# Designing a minibinder against a YCII-related protein

The binder covers a mostly helical surface of a YCII-related domain-containing protein from Rhodanobacteraceae, where arginines flank a patch of leucine, alanine and threonine.

Target sequence: MARFLAILSDTQSDRPSDALVLAHMRHLRTQAALGHLILCGPFTDDDGAMQVLEVADAAAAQRLVEADPFVREGYDRRYVLHAFIDANEANDWLIGSVYTSADRLASDPEAATVDSSAG

Starting minibinder, 73 residues: SEEDERIKEELKKAKTIEEAAEVFLESGDPKLYFAIYVQDWFDENFGPDEELYIYFIKYFKSKLDENGKRKKR

A model of the two together, with the target as the first chain:
């Protein structure tokens, strides 16, 4: 299992329909109940939202984000997806890991961006 | 994919939440395929019945082991 940050953006200015809102909420409830969604929330200082996902790989994460009615119906027209690992007290904030070394920062240009406007 | 097409075809035949759950449980990734395909199927068959949908999630989860695979009977 791996963790992914999804950032949804390019949000339509018009209010979404009640039906679309309910479909979105049901999607979030389902993913949380299945353990795919760890936390999520809308931004308070910009349009859009974030979702923290836990799934097998990036392809699964992309499929879940694209299944979100806000993405599928084009209410949020863009998303980016980043794989990450937690930094916390249990792993000593990743000190000494490959993700904190200068070699990793120099050699890893990975920030995958996926355009959701096809929905 | 072949598995996506199989799931779509089998879901057309499912008329109950138990039958739909079986389609997902027989897949290589029950939770992922449920997550992707269930809402359209549920809306088509039961509409906005949120109480039944919440029960369906609980029913489906009860059939999964700790690894998200079908429980051995």

All structures and outcomes here are model predictions, untested in the laboratory.

The binder uses mainly helices 3 and 4. Each step alters the best design so far and is compared with it; changes carry forward only where stated.

## K31A/E50Q/K61L

Binder K31 and K61 hydrogen-bond to the backbone of target L34 and A33, respectively, while E50 forms salt bridges with target R26 and R29. Does K31A/E50Q/K61L damage binding?

It does; predicted binding suffers. L61 rests against target A33 and L34, but the backbone bonds and salt bridges vanish, probably costing more than the hydrophobic contact repays.

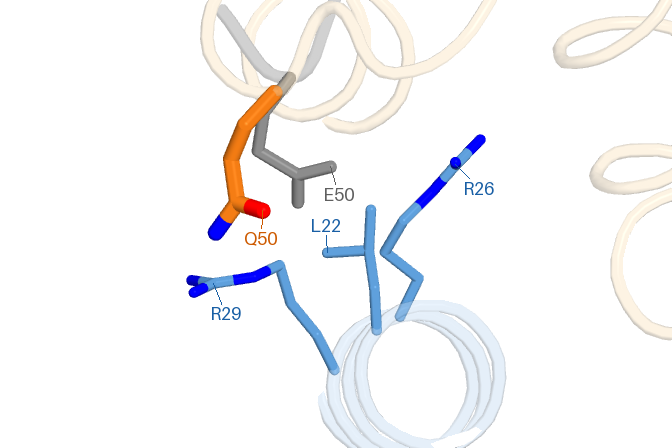
E50Q near target L22, R26 and R29, with the old side chain gray, the new one orange and target residues blue. Each close-up shows one of several predicted models, with close polar atoms joined by dashes; the text follows the consensus of the predictions, so the two can differ.

## K31Y/F34A

Binder K31 bonds to target L34, and F34 lies against target T30. Should K31Y/F34A be kept, cut or treated as indifferent?

Cut; predicted binding worsens sharply. Y31 meets target L34 and H36 but loses lysine's backbone bond, and A34 no longer reaches T30. Either loss could matter.

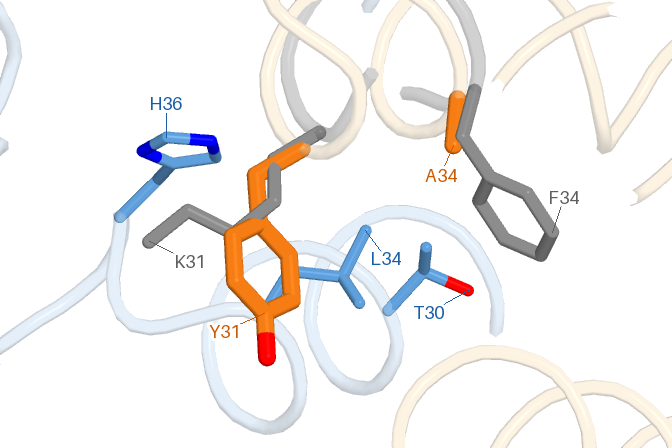
K31Y/F34A beside target T30, L34 and H36.

## F42M/E50D

Binder F42 grazes target R26, while E50 pairs with R26 and R29. What's the binding verdict on F42M/E50D?

Favorable: stronger predicted binding, making this the best design so far. M42 has no lasting target contact, and the shorter D50 pairs only with R26. Binder Q39 gains contact with target A23, while D43 loses its bridge to R26. These contacts don't readily explain the gain.

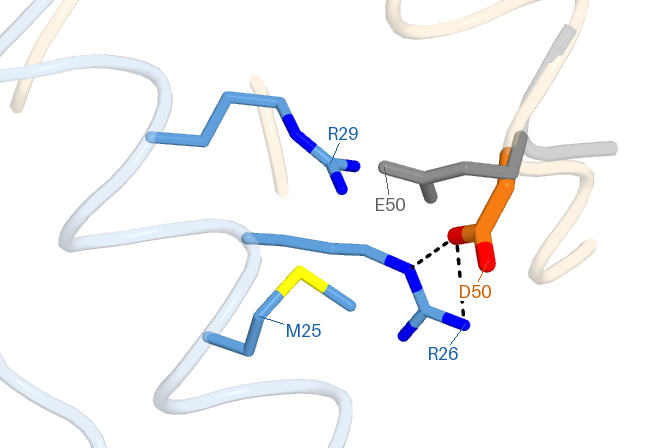
E50D beside target M25, R26 and R29.

## D4E/V38G

Binder D4, in helix 1, pairs with target R63; V38, in helix 3, brushes target T30. What is D4E/V38G likely to do to binding?

Likely diminish it. E4 preserves the salt bridge, whereas G38 makes no lasting contact. Glycine's flexibility may destabilize helix 3.

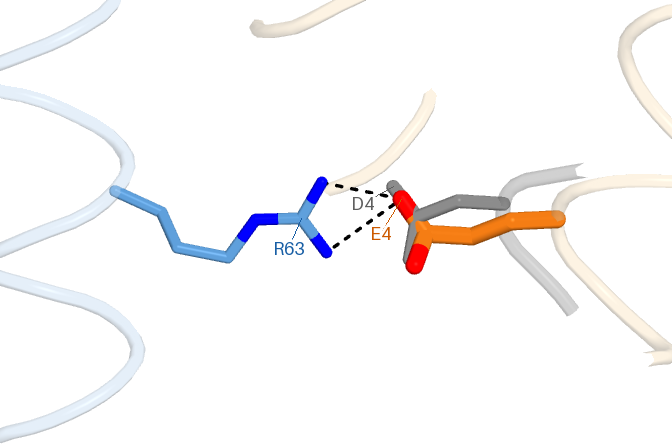
D4E beside target R63.

## V38A/Q39S

Binder V38 skims target T30, and Q39 lies against target A23 and R26, bonding to A23's backbone. Does V38A/Q39S harm binding?

It does; modelled binding weakens. A38 loses touch, and S39 bonds to R26 but leaves A23. Binder I54 and I57 also lose target contacts, suggesting that the smaller side chains seat the helices less well.

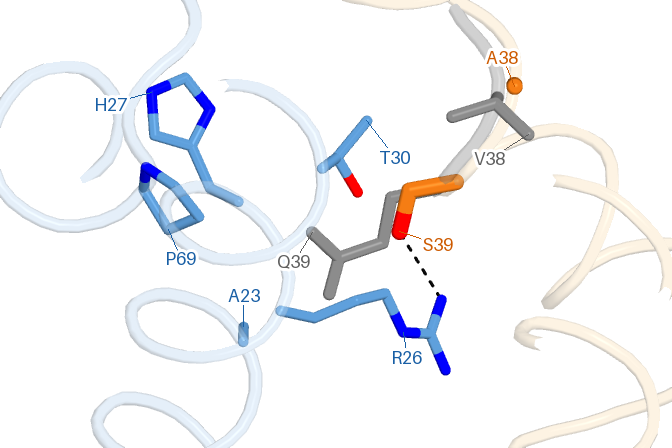
V38A/Q39S near target A23, R26, H27, T30 and P69.

## F34N/D40N/D50N

Binder F34 covers target T30 and L34, while D40 and D50 pair with target R72 and R26, respectively. What's the call on F34N/D40N/D50N: keep, cut or indifferent?

Cut; predicted binding falls steeply, with no reliable placement of the binder. Asparagine supplies neither a hydrophobic ring nor a negative charge, so all three sites may suffer.

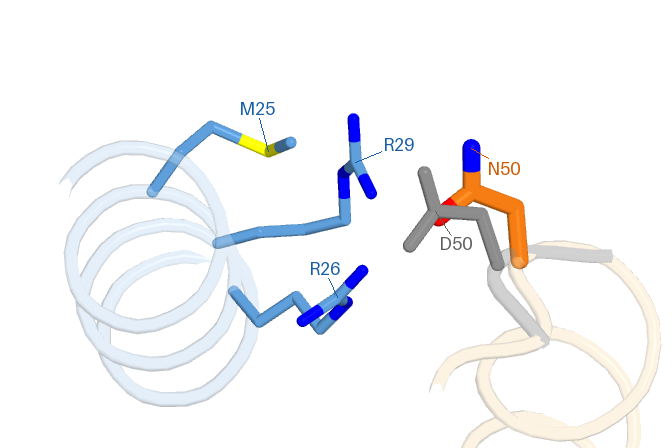
D50N, overlaid on the earlier design's pose, near target M25, R26 and R29.

## D4E/K31I/P48Q

Binder D4 pairs with target R63, K31 bonds to target L34, and the loop residue P48 grazes target R26. What's the verdict on D4E/K31I/P48Q?

Unfavorable: much weaker predicted binding and an uncertain pose. Isoleucine's side chain cannot donate lysine's hydrogen bond, and replacing proline may loosen the loop.

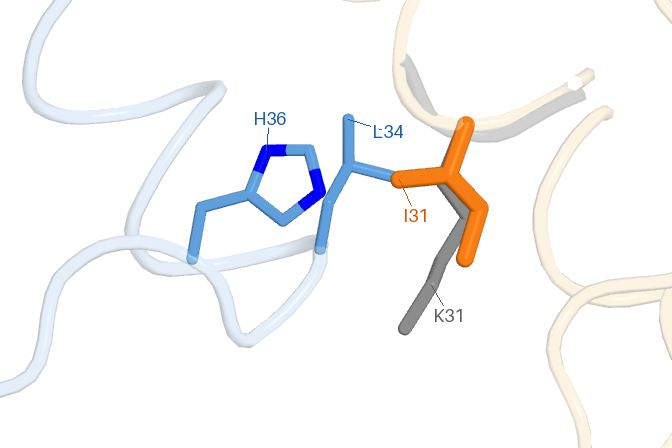
K31I beside target L34 and H36.

## A35F/I57V/F60Y

Binder A35 lightly contacts target T30, Q31, L34, H36 and L64. In helix 4, I57 meets target T30 and F60 meets L34. How is A35F/I57V/F60Y likely to affect binding?

Likely diminish it greatly; the model finds no convincing complex. A rigid ring may crowd position 35, though the shorter V57 or more polar Y60 could contribute.

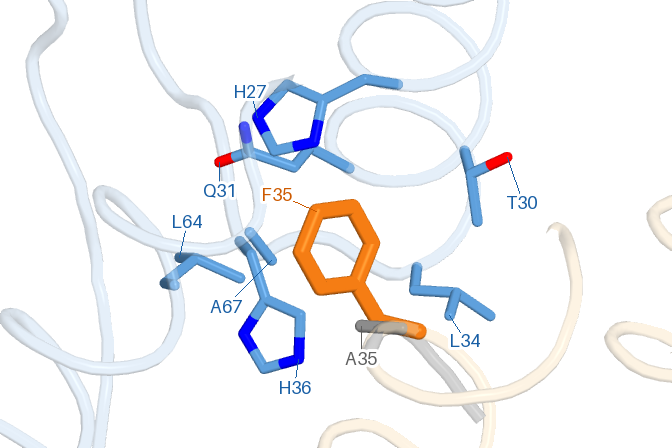
A35F among target H27, T30, Q31, L34, H36, L64 and A67.

## Q39Y/D50Y

Binder Q39 bonds to target A23, and both Q39 and D50 engage target R26. Does Q39Y/D50Y damage binding?

It does, severely, in a prediction that settles on no clear pose. The tyrosines add bulk and remove a negative charge, probably spoiling the fit around R26.

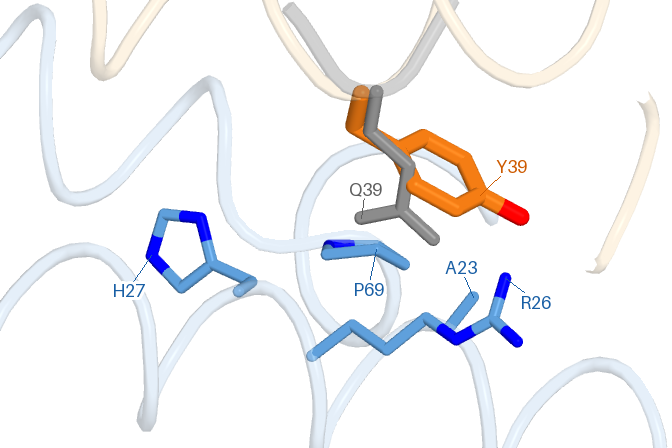
Q39Y near target A23, R26, H27 and P69.

## A35P/I36K/D40N

Binder A35 sits near target Q31, I36 leans on target R63, and D40 pairs with target R72. Is A35P/I36K/D40N one to keep, cut or shrug at?

Cut; predicted binding is far poorer and the placement unreliable. Proline may kink helix 3, lysine may repel R63, and asparagine cannot form a salt bridge.

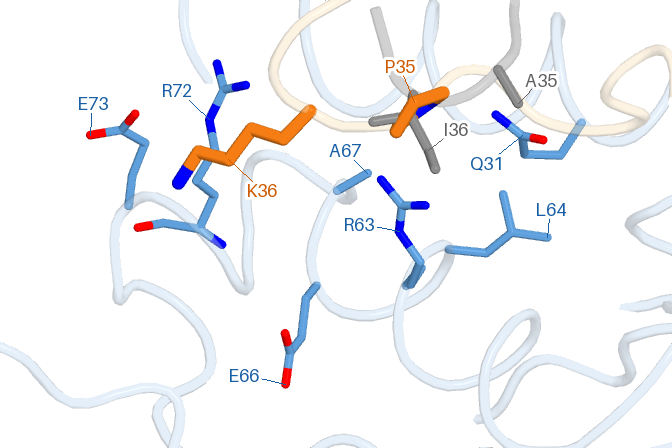
A35P/I36K, overlaid on the earlier design's pose, near target Q31, R63, L64, E66, A67, R72 and E73.

## V23I/K31V/Q39D

Binder V23, in helix 2, has no lasting target contact; K31 and Q39 bond to the backbone of target L34 and A23, respectively. What's the verdict on V23I/K31V/Q39D?

Unfavorable: much weaker computed binding. I23 stays uninvolved, V31 still touches L34, and D39 bonds to target T30 instead. Both original backbone bonds disappear, as does packing by binder F34 and I57 against T30, which plausibly explains the drop.

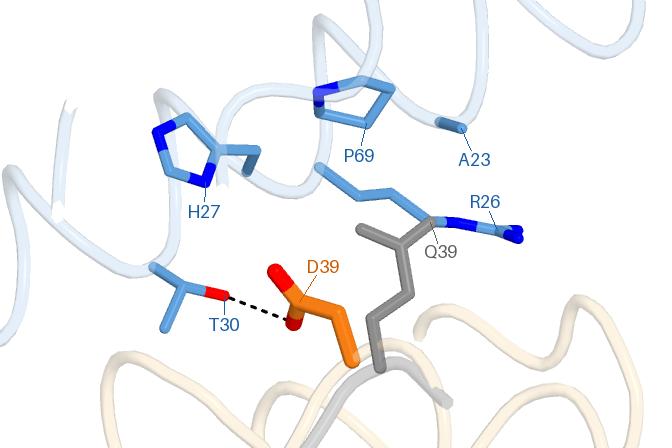
Q39D near target A23, R26, H27, T30 and P69.

## K31E/D50E

Binder K31 donates a hydrogen bond to target L34, and D50 pairs with target R26. What is K31E/D50E likely to do?

Likely diminish binding greatly. E50 reaches both target R26 and R29, as it did originally. Suspicion therefore falls on E31, which touches target L34 and H36 but cannot donate to a backbone carbonyl.

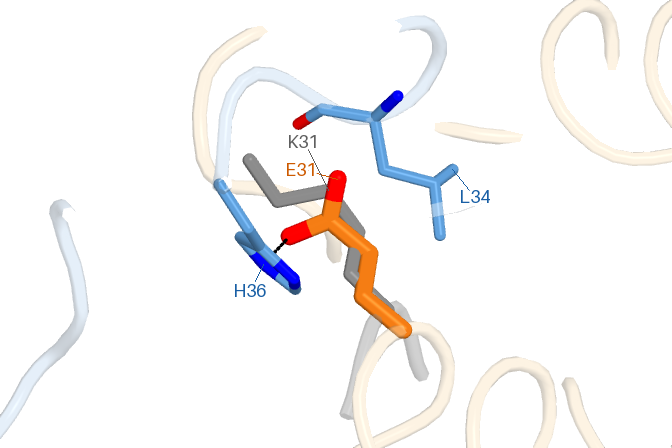
K31E beside target L34 and H36.

## K31R/Y33M/A35E

Binder K31 bonds to target L34, Y33 brushes target R63, and A35 makes light contacts around target Q31. Does K31R/Y33M/A35E hurt binding?

It doesn't; predicted binding improves, and this becomes the best design so far. R31 retains the backbone bond and adds a hydrogen bond to target H36. E35 also bonds to H36 while nestling against target Q31, L34 and L64. M33 still only brushes R63. The fuller polar network probably helps, though no single change can be credited.

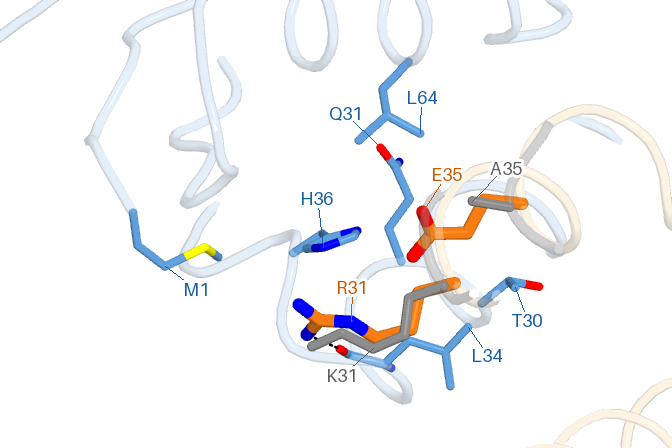
K31R/A35E among target M1, T30, Q31, L34, H36 and L64.

## L32D/E35Y/Q39D

Binder L32 rests on target L64, while E35 and Q39 bond to target H36 and A23, respectively. What's the call on L32D/E35Y/Q39D: keep, cut or indifferent?

Cut; predicted binding drops heavily, leaving no trustworthy pose. Aspartate suits a leucine neighbor poorly, and the other changes probably disrupt hydrogen bonds.

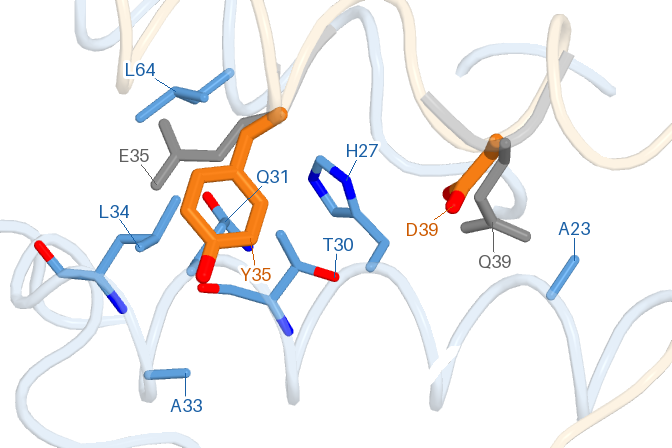
E35Y/Q39D, overlaid on the earlier design's pose, near target A23, H27, T30, Q31, A33, L34 and L64.

## R31Y/Y37M

Binder R31 bonds to target L34 and H36; Y37 skims target R63. What's the verdict on R31Y/Y37M?

Unfavorable: far weaker predicted binding, without a dependable complex. Tyrosine probably cannot reproduce arginine's bonds, although M37 might also disturb the binder's fold.

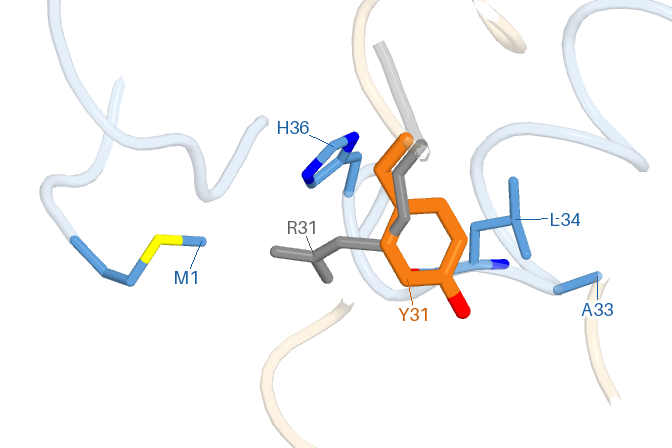
R31Y, overlaid on the earlier design's pose, near target M1, A33, L34 and H36.

## E35R/I36L/Y53D

Binder E35 bonds to target H36, and I36 meets target R63. Y53, in helix 4, lies along target R26, bonding to its backbone and to T30. What is E35R/I36L/Y53D likely to do?

Likely diminish binding greatly. The pose shifts: R35 bonds to target Q31, L36 touches R63 and L64, and D53 pairs with R26 and R29. These gains apparently cannot replace the lost hydrogen bonds, including binder R31's to target L34.

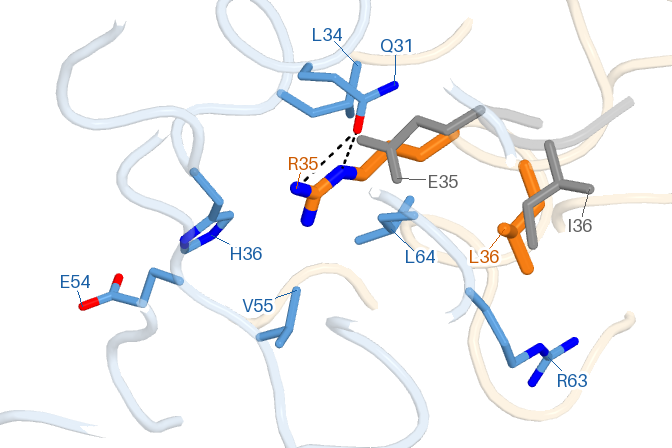
E35R/I36L near target Q31, L34, H36, E54, V55, R63 and L64.

## M33F/P48R/D50K

Binder M33 grazes target R63, P48 grazes target R26, and D50 pairs with R26. Does M33F/P48R/D50K damage binding?

It does; predicted binding suffers badly, and the pose is unresolved. The new positive charges probably repel R26, while F33's role is unclear.

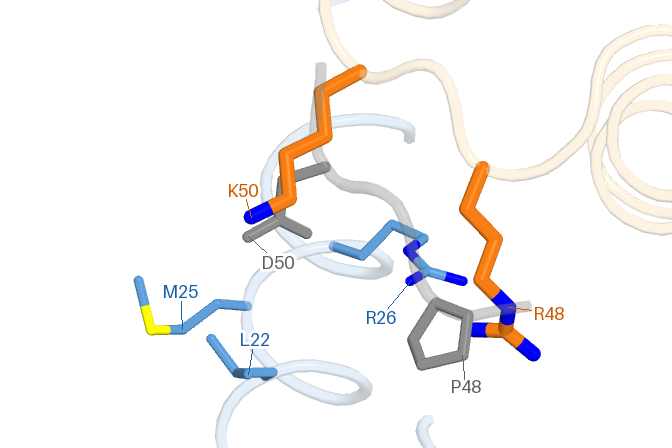
P48R/D50K, overlaid on the earlier design's pose, near target L22, M25 and R26.

## Y53Q/I54T

Binder Y53 bonds to target T30 and the backbone of R26, while I54 rests against target R29. Should Y53Q/I54T be kept, cut or treated as indifferent?

Indifferent; predicted binding is about level, and the best design so far stands. Q53 preserves tyrosine's bonds and adds one to R29, perhaps offsetting T54's fainter contact there.

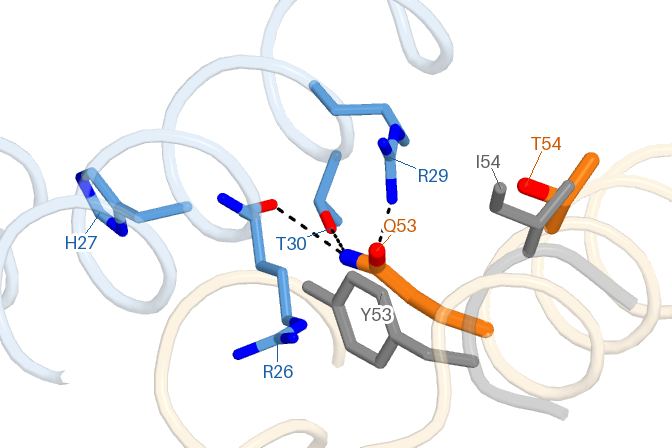
Y53Q/I54T beside target R26, H27, R29 and T30.

## What this target wants from a binder

The best design overall carries K31R/Y33M/A35E/F42M/E50D. It is predicted to bind better than the start, with a confidently modelled interface.

Final sequence: SEEDERIKEELKKAKTIEEAAEVFLESGDPRLMFEIYVQDWMDENFGPDDELYIYFIKYFKSKLDENGKRKKR

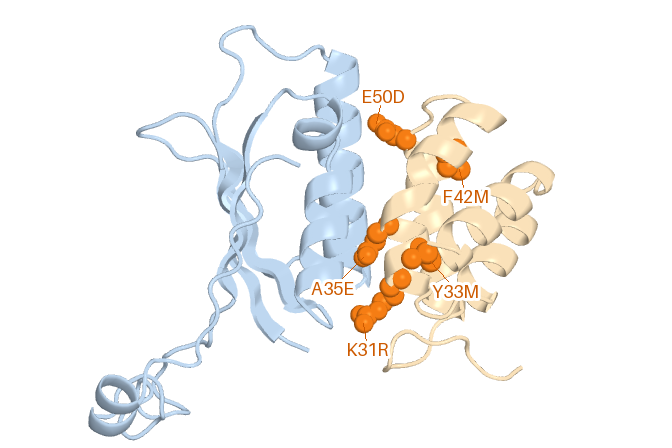
The final complex, with the target pale blue, the binder pale orange and side chains that differ from the start as orange spheres.

The predictions favor a long, positive hydrogen-bond donor at binder position 31, reaching the backbone of target L34, with R31 and E35 together engaging target H36. They favor glutamine at binder 39 for target A23, and acids at binder 4, 40 and 50 facing target R63, R72 and R26.

Hydrophobic binder residues L32, F34, I36, I57 and F60 cover target T30, L34, R63 and L64, while binder K61 bonds to A33. Binder position 53 appears to need hydrogen bonds to target R26 and T30 more than an aromatic ring.

Since every step combines changes, individual preferences remain inferences. The predictions discourage hydrophobic, aromatic or acidic residues at binder 31, rings or arginine at 35, glycine or proline within helix 3, and positive charges facing the target's arginines.